Tuning a minibinder against the metallothiol transferase FosB

An arginine, with its long stalk and positively charged tip, stands out from a helix of the metallothiol transferase FosB of Alkalicoccobacillus. Leucines, a serine and acidic residues lie nearby, and together they formed the site for a 68-residue minibinder.

Target sequence: MIQGLGHITFSVTNMARSVRFYQAILGASPTVHGEKTAYFEVAGLWIALNLEDGIPRKDIYDSYTHVAFSVRSQDLTRLRLLLESIDADILPGRNRSVEGEGDSIYFRDPDGHLLEFHTGNITQRKEHYKKTNPSLLTNFND

Starting binder: ERRFDLSEIIRELVRHGLMRPGTSIEEFARRGGEILASLIYIFSSGRITSISERALDRIIARIREELR

The predicted pose of the binder on its target:
Amino acid sequence: MIQGLGHITFSVTNMARSVRFYQAILGASPTVHGEKTAYFEVAGLWIALNLEDGIPRKDIYDSYTHVAFSVRSQDLTRLRLLLESIDADILPGRNRSVEGEGDSIYFRDPDGHLLEFHTGNITQRKEHYKKTNPSLLTNFND
Amino acid sequence: ERRFDLSEIIRELVRHGLMRPGTSIEEFARRGGEILASLIYIFSSGRITSISERALDRIIARIREELR
């Protein structure tokens, strides 16, 4: 049986560049760091970087597949400034209710992997759907 | 690529007329709002040590917008 999320691995083309990026956004230095591998341990997460040069990256840039890091609402302005300070590729936001859906900042890592800082959680999202689109909920009210 | 540490950023803010010489960081943060306070935090936490000229130009534009 699955016990939880073990780790997430990002394929990178420049280890030093990506280590600088992930140090900044995670607020931690790598706990394992070699030429082809770096591991970060933060907030109970294991984030891995693997060096893979010479592979096509277009499909990564075109994909909506992403990882969301939970952050506090009060830190969003600071996190946006952090992303700007490291020249991150910050994507345009979308309009949505702050109260029921939380806020997000979408951005890409140096190799096009889509990331998100997100203030909401699944409980808040389900409570929002009770009010706005209850047909999306399963097994909760029955 | 030219990079700016926090002291160099402050000198650029003075040069752009966004901060008077001798103004304390705490005083300017109260007037300049959340952006300068956040920048000080980011540098003091050790998350970054410098920014690019492009990042500096963007930050200056945002500080101008806040002071408007």

All structures and binding outcomes described here came from computation rather than measurement.

The starting binder laid its third helix against the target's Thr77, Arg78, Leu81 and Leu82. The loop that followed reached the target's Ala24 and Gly27, while the end of that loop and the fourth helix met its Glu84, Ser85 and Asp87. Each round mutated the binder and compared the result with the baseline, meaning the best design up to that point.

Round 1. Mutating histidine 16 to glutamate and arginine 47 to glutamine was predicted to leave binding about the same, so the baseline stood. Position 16, in the first helix, had no steady target contact in either form. In the loop, Gln47 did what Arg47 had done, hydrogen bonding to the backbone of target Ala24 and resting against Gly27 and Leu82. A neutral amide can donate a hydrogen bond too, so the charge appeared dispensable.

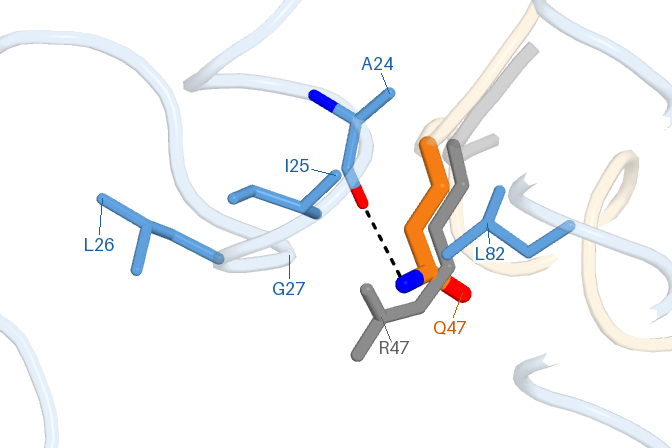
Arginine 47 to glutamine near target Ala24, Gly27 and Leu82, with the old side chain gray, the new one orange and target residues blue. Each close-up shows one of several predicted models, with close polar atoms joined by dashes; a bond that most other predictions lack is treated as absent in the text.

Round 2. Isoleucine 48 to lysine, together with alanine 55 to isoleucine, was predicted to diminish binding sharply, and both were dropped. The variant could not be placed reliably on the target. Loop residue Ile48 had only grazed target Ala24, Leu82, Ser85 and Ile86, while Ala55 in the fourth helix had sat against Ser85. A charge in mostly nonpolar surroundings or extra bulk against the serine could have been responsible.

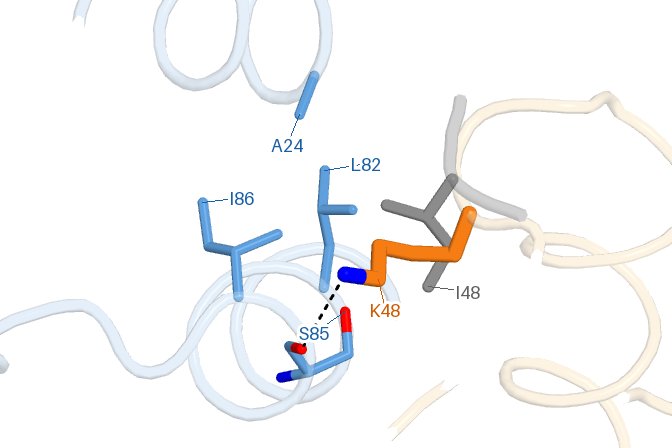
Isoleucine 48 to lysine, with target Ala24, Leu82, Ser85 and Ile86.

Round 3. Changing aspartate 5 to threonine made no appreciable difference to predicted binding, and Asp5 stayed. Neither side chain at this loop position touched the target consistently, which probably explained the indifference.

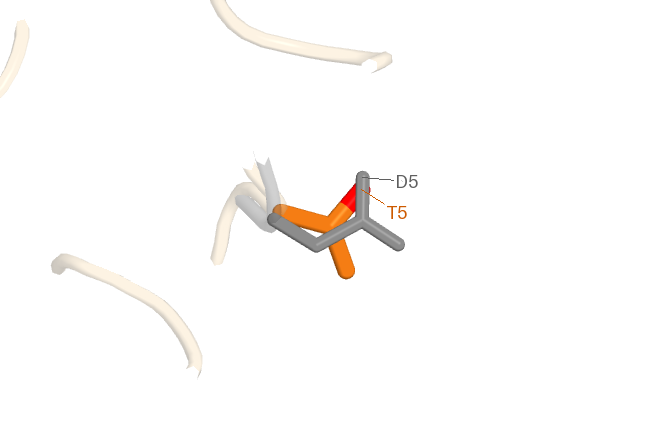
Aspartate 5 to threonine, with no target residue near enough to draw.

Round 4. Glutamate 34 to glutamine and serine 50 to aspartate were together predicted to boost binding, and both entered the baseline. Glu34, in the third helix, had lain against target Thr77 and hydrogen bonded to it, whereas Gln34 made no lasting contact. Loop position 50 had none before or after. The contacts did not explain the gain, and neither mutation could be credited alone.

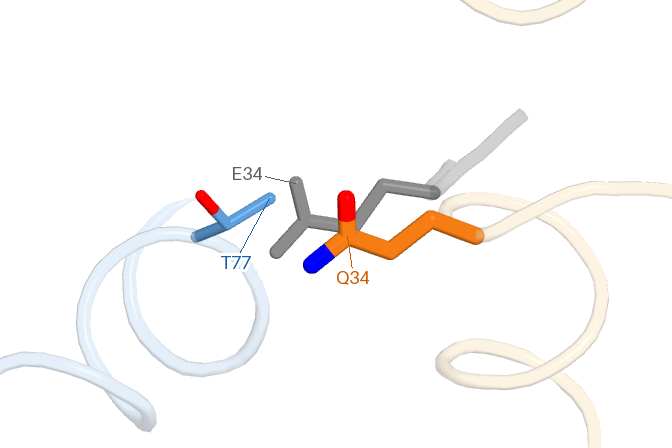
Glutamate 34 to glutamine, with target Thr77.

Round 5. With arginine 47 changed to lysine and isoleucine 48 to leucine, predicted binding fell steeply, and the pair was discarded. No dependable bound arrangement emerged. Although both mutations looked conservative, lysine lacks the flat hydrogen-bonding group that arginine had offered the backbone of target Ala24, and leucine branches at a different carbon from isoleucine. Either might have unsettled the loop.

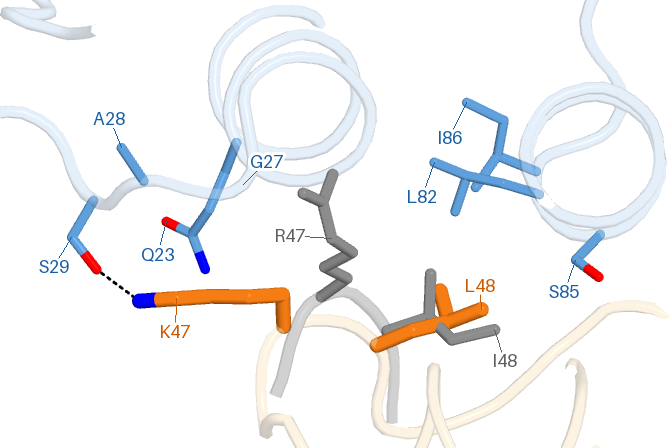
Arginine 47 to lysine and isoleucine 48 to leucine, with target residues including Gln23, Gly27, Leu82 and Ile86.

Round 6. Alanine 55 to lysine plus arginine 62 to phenylalanine was predicted to diminish binding greatly, leaving the baseline in place. The variant's position on the target was uncertain. Phenylalanine could not have replaced the salt bridge from Arg62, in the fourth helix, to target Glu84, and a long lysine may have crowded target Ser85.

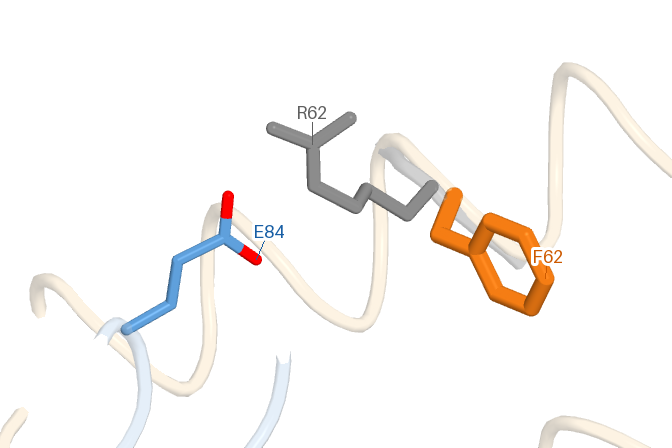
Arginine 62 to phenylalanine beside target Glu84, with the variant laid onto the earlier design's pose.

Round 7. Mutating isoleucine 42 to histidine and arginine 47 to alanine was predicted to diminish binding, and neither was kept. Ile42, in the third helix, had nestled against target Arg78, Leu81 and Leu82. His42 added a hydrogen bond to the Arg78 backbone but let go of Leu81, and Ala47 could not bond to Ala24 as arginine had. Elsewhere, binder Ile59 left target Leu81, Ser38 moved onto it, and the Gly46 backbone bonded to target Gln23. The new contacts apparently did not repay the losses.

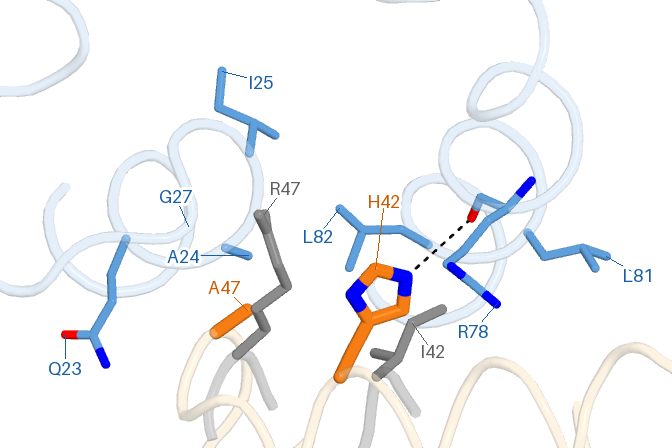
Isoleucine 42 to histidine and arginine 47 to alanine, with target residues including Ala24, Arg78, Leu81 and Leu82.

Round 8. Isoleucine 35 to valine was predicted to boost binding and became part of the baseline. Both side chains reached from the third helix to target Leu81. Valine keeps the branched, nonpolar shape with one carbon fewer and may have fitted more comfortably, though the contacts revealed no difference.

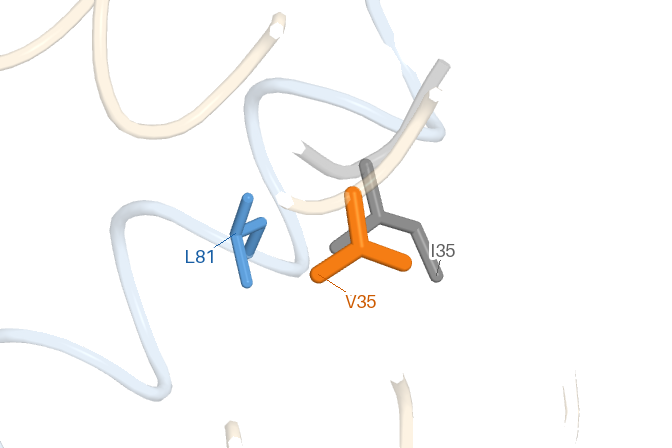
Isoleucine 35 to valine, with target Leu81.

Round 9. Combining valine 35 to leucine with isoleucine 42 to valine brought a large drop in predicted binding, so the baseline held. Leu35 only brushed target Thr77 and Leu81, and the shorter Val42 retained Leu82 but lost Arg78 and Leu81. Binder Gln34 settled against target Thr77 and Ser38 against Leu81, but these were probably poor substitutes for nonpolar cover over that leucine.

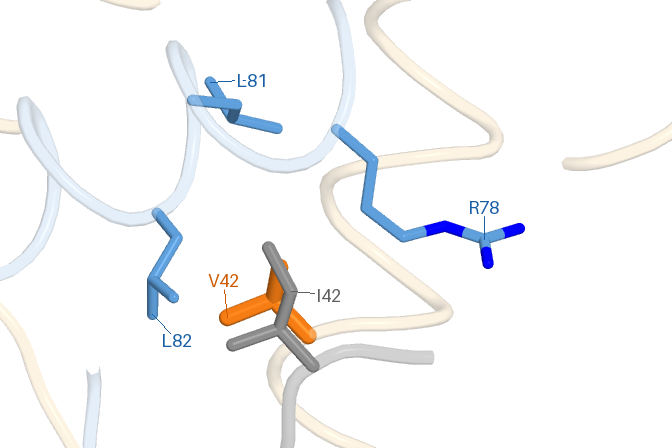
Isoleucine 42 to valine, with target Arg78, Leu81 and Leu82.

Round 10. Alanine 55 to glycine and arginine 62 to glycine were jointly predicted to diminish binding severely and were set aside. No trustworthy complex was obtained. The mutations removed the methyl group against target Ser85 and the side chain that lay along Glu84 and paired with its charge. Glycine's flexibility may also have loosened the fourth helix.

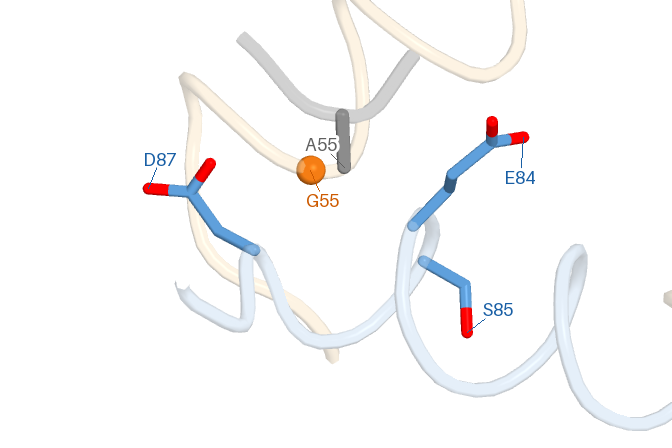
Alanine 55 to glycine, with target Glu84, Ser85 and Asp87.

Round 11. Tyrosine 41 to aspartate left predicted binding essentially level and was not adopted. The tyrosine, in the third helix, had leaned on target Arg78, and the aspartate formed a salt bridge with it instead. Charge pairing seemed to be worth about as much as the ring contact it replaced.

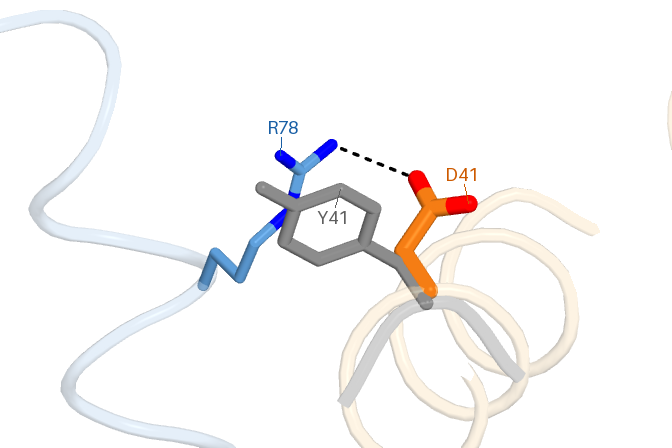
Tyrosine 41 to aspartate, with target Arg78.

Round 12. Serine 38 to leucine was predicted to diminish binding markedly, and the serine remained. Ser38, in the third helix, had been only lightly touching target Arg78 and Leu81. Leu38 pressed against Leu81, but binder Ile59 lost its own contact there. In this baseline, the larger side chain may have displaced the fourth helix.

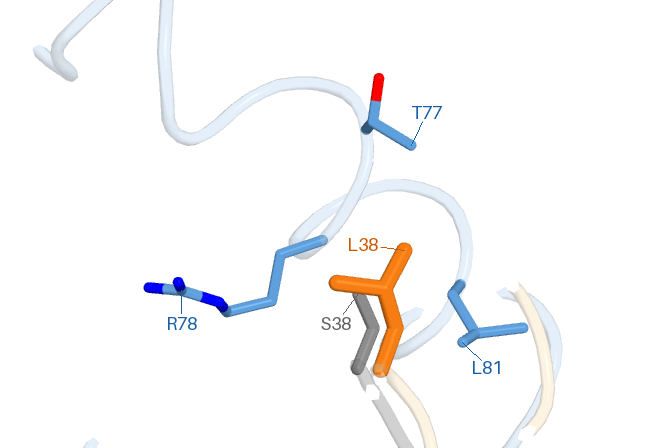
Serine 38 to leucine, with target Thr77, Arg78 and Leu81.

Round 13. Arginine 47 to glutamine, now on its own, was predicted to have little effect on binding, and the baseline was unchanged. Arg47 had been bonding to the backbones of target Ala24 and Ile25. Gln47 kept the Ala24 bond and the Gly27 contact while giving up Ile25 and Leu82, which suggested that the retained contacts mattered more.

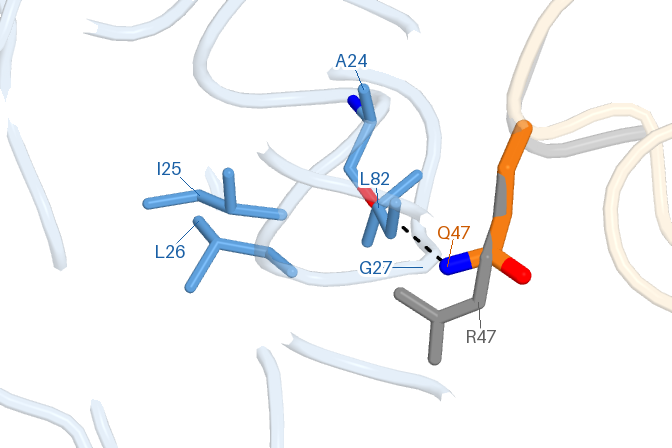
Arginine 47 to glutamine, with target Ala24, Ile25, Leu26, Gly27 and Leu82.

Round 14. Valine 35 back to isoleucine, paired with tyrosine 41 to glutamine, gave much the same predicted binding and was not carried forward. Ile35 still met target Leu81, while Gln41 lay against Arg78 and hydrogen bonded to it. Given round 8, the glutamine may have offset a cost from the isoleucine, but it was not tested alone.

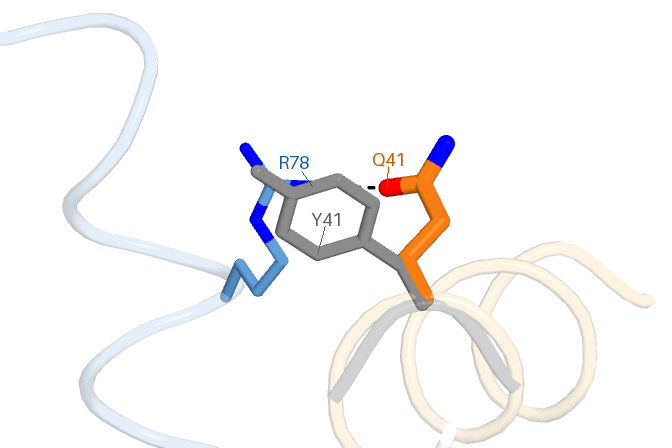
Tyrosine 41 to glutamine, with target Arg78.

Round 15. Mutating arginine 47 to lysine and arginine 54 to glutamine was predicted to diminish binding heavily, and both arginines stayed. Lys47 lost the backbone bonds to target Ala24 and Ile25 and merely skimmed Ala24 and Gly27. Arg54, in the fourth helix, had formed a salt bridge with target Asp87 in the starting design but by now hardly reached it, and Gln54 was similar. Suspicion therefore fell on the lysine, without proof.

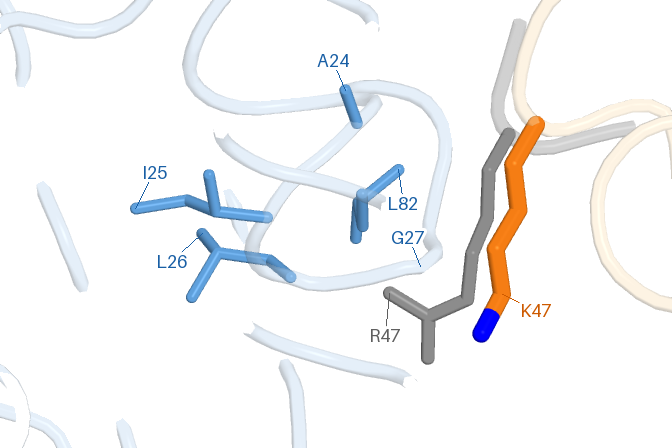
Arginine 47 to lysine, with target Ala24, Ile25, Leu26, Gly27 and Leu82.

Round 16. Tyrosine 41 to aspartate and arginine 47 to glutamine, made together, were predicted to boost binding and formed the new baseline. Asp41 again traded the ring contact for a salt bridge with target Arg78. Gln47 gave up target Ile25, held Ala24, Gly27 and Leu82, and added a hydrogen bond to Arg78. Each mutation had been neutral alone on the same baseline, so they appeared to cooperate, perhaps because the aspartate held Arg78 where the glutamine could reach it.

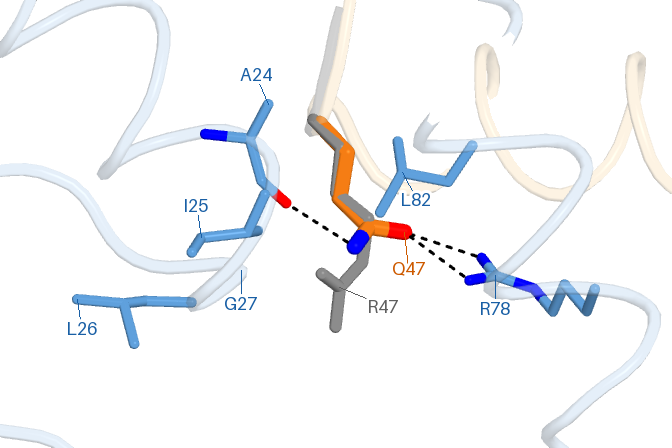
Arginine 47 to glutamine, with target residues including Ala24, Gly27, Arg78 and Leu82.

Round 17. For isoleucine 48 to tyrosine, the prediction was greatly diminished binding, and Ile48 was retained. The ring made firmer contact than isoleucine had, against target Arg20, Ala24 and Ile86. However, binder Gln47 lost its Ala24 bond and Gly27 contact and shifted to Gln23, binder Ile42 left Arg78, and binder Arg62 came near the like-charged target Arg80. The bulky ring seemed to have pushed its neighbors out of place.

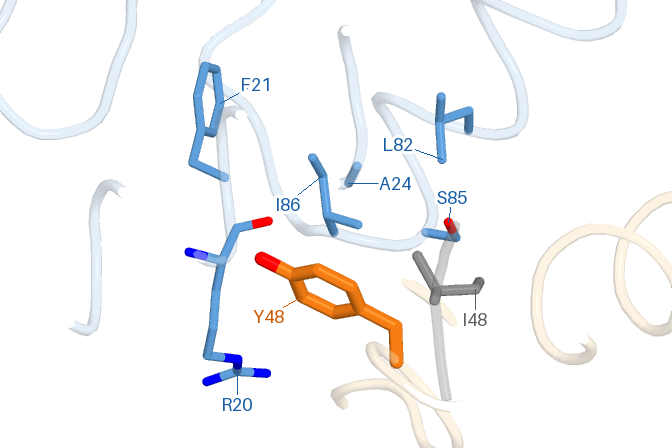
Isoleucine 48 to tyrosine, with target residues including Arg20, Ala24 and Ile86.

Round 18. Serine 38 to leucine, tried on the updated baseline, was predicted to boost binding and was kept. Where the serine had just grazed target Leu81, Leu38 lay against Thr77 and Arg78, and binder Ile59 kept its place. Only positions 41 and 47 differed from round 12, so those mutations had probably opened room for the leucine beside the arginine's nonpolar stalk.

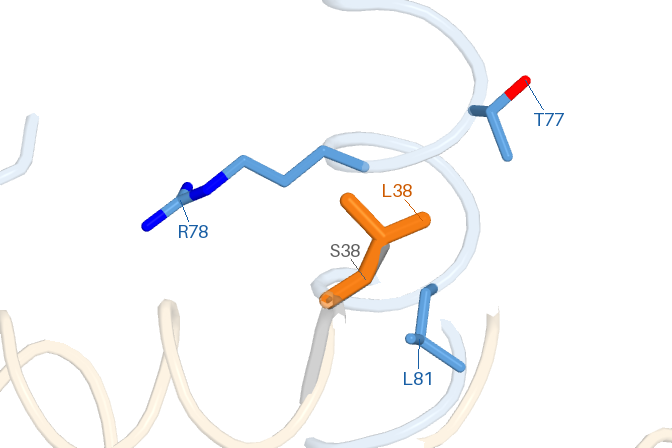
Serine 38 to leucine, with target Thr77, Arg78 and Leu81.

Round 19. Leucine 39 to aspartate was predicted to diminish binding drastically and was rejected. Leu39, in the third helix, had by then only a faint contact with target Leu81 and Ser85, and Asp39 only brushed Leu81. Yet binder Val35 and Ile59 both lost Leu81, Gln47 lost Leu82, and binder Arg3 approached target Arg20, another positive charge. Binder Leu38 and Ile48 picked up Leu81 and Leu82, respectively. A carboxylate in this nonpolar cluster likely disrupted the packing around it.

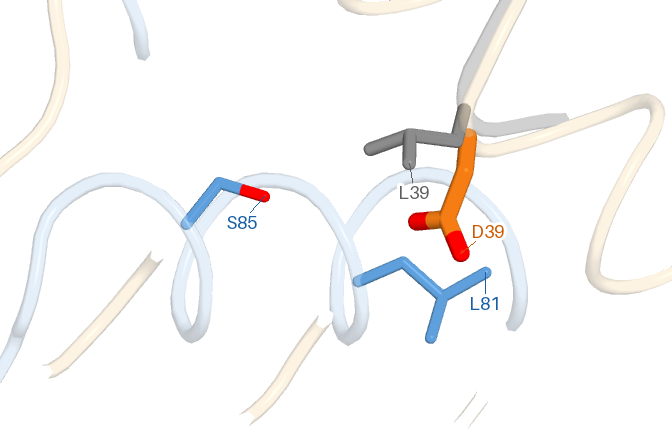
Leucine 39 to aspartate, with target Leu81 and Ser85.

The best design overall came from round 18 and carried Gln34, Val35, Leu38, Asp41, Gln47 and Asp50. It was predicted to bind far better than the starting design, with a confidently modelled interface.

Final binder: ERRFDLSEIIRELVRHGLMRPGTSIEEFARRGGQVLALLIDIFSSGQITDISERALDRIIARIREELR

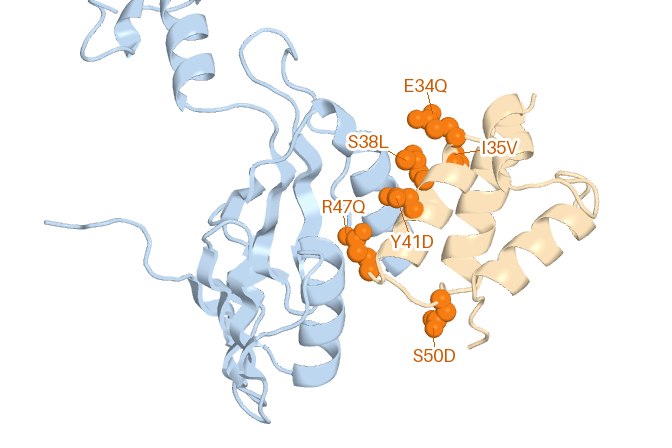
The final complex, with the target pale blue, the binder pale orange and side chains that differ from the start as orange spheres.

For this target, the predictions favored nonpolar cover over Leu81 and Leu82, supplied by binder Val35, Ile42 and Ile59. Around target Arg78, they favored a cooperating set: aspartate at binder position 41 for the charge, glutamine at 47 to link the arginine with the Ala24 backbone, and leucine at 38 against the stalk and Thr77. That leucine helped only once the other two were present.

Farther along, binder Ile51 and the small Ala55 rested on target Ser85, Ser52 and Arg58 met target Asp87, and Arg62 paired with target Glu84. Every variant that altered position 55 fared badly, as did those altering 62, although neither position was changed alone.

The predictions argued against a negative charge at binder position 39 and an aromatic ring at 48, where even light target contact did not mean freedom to mutate. With less certainty, because these came in pairs, they also disfavored lysine or alanine at 47, lysine or leucine at 48, leucine at 35, and histidine or valine at 42.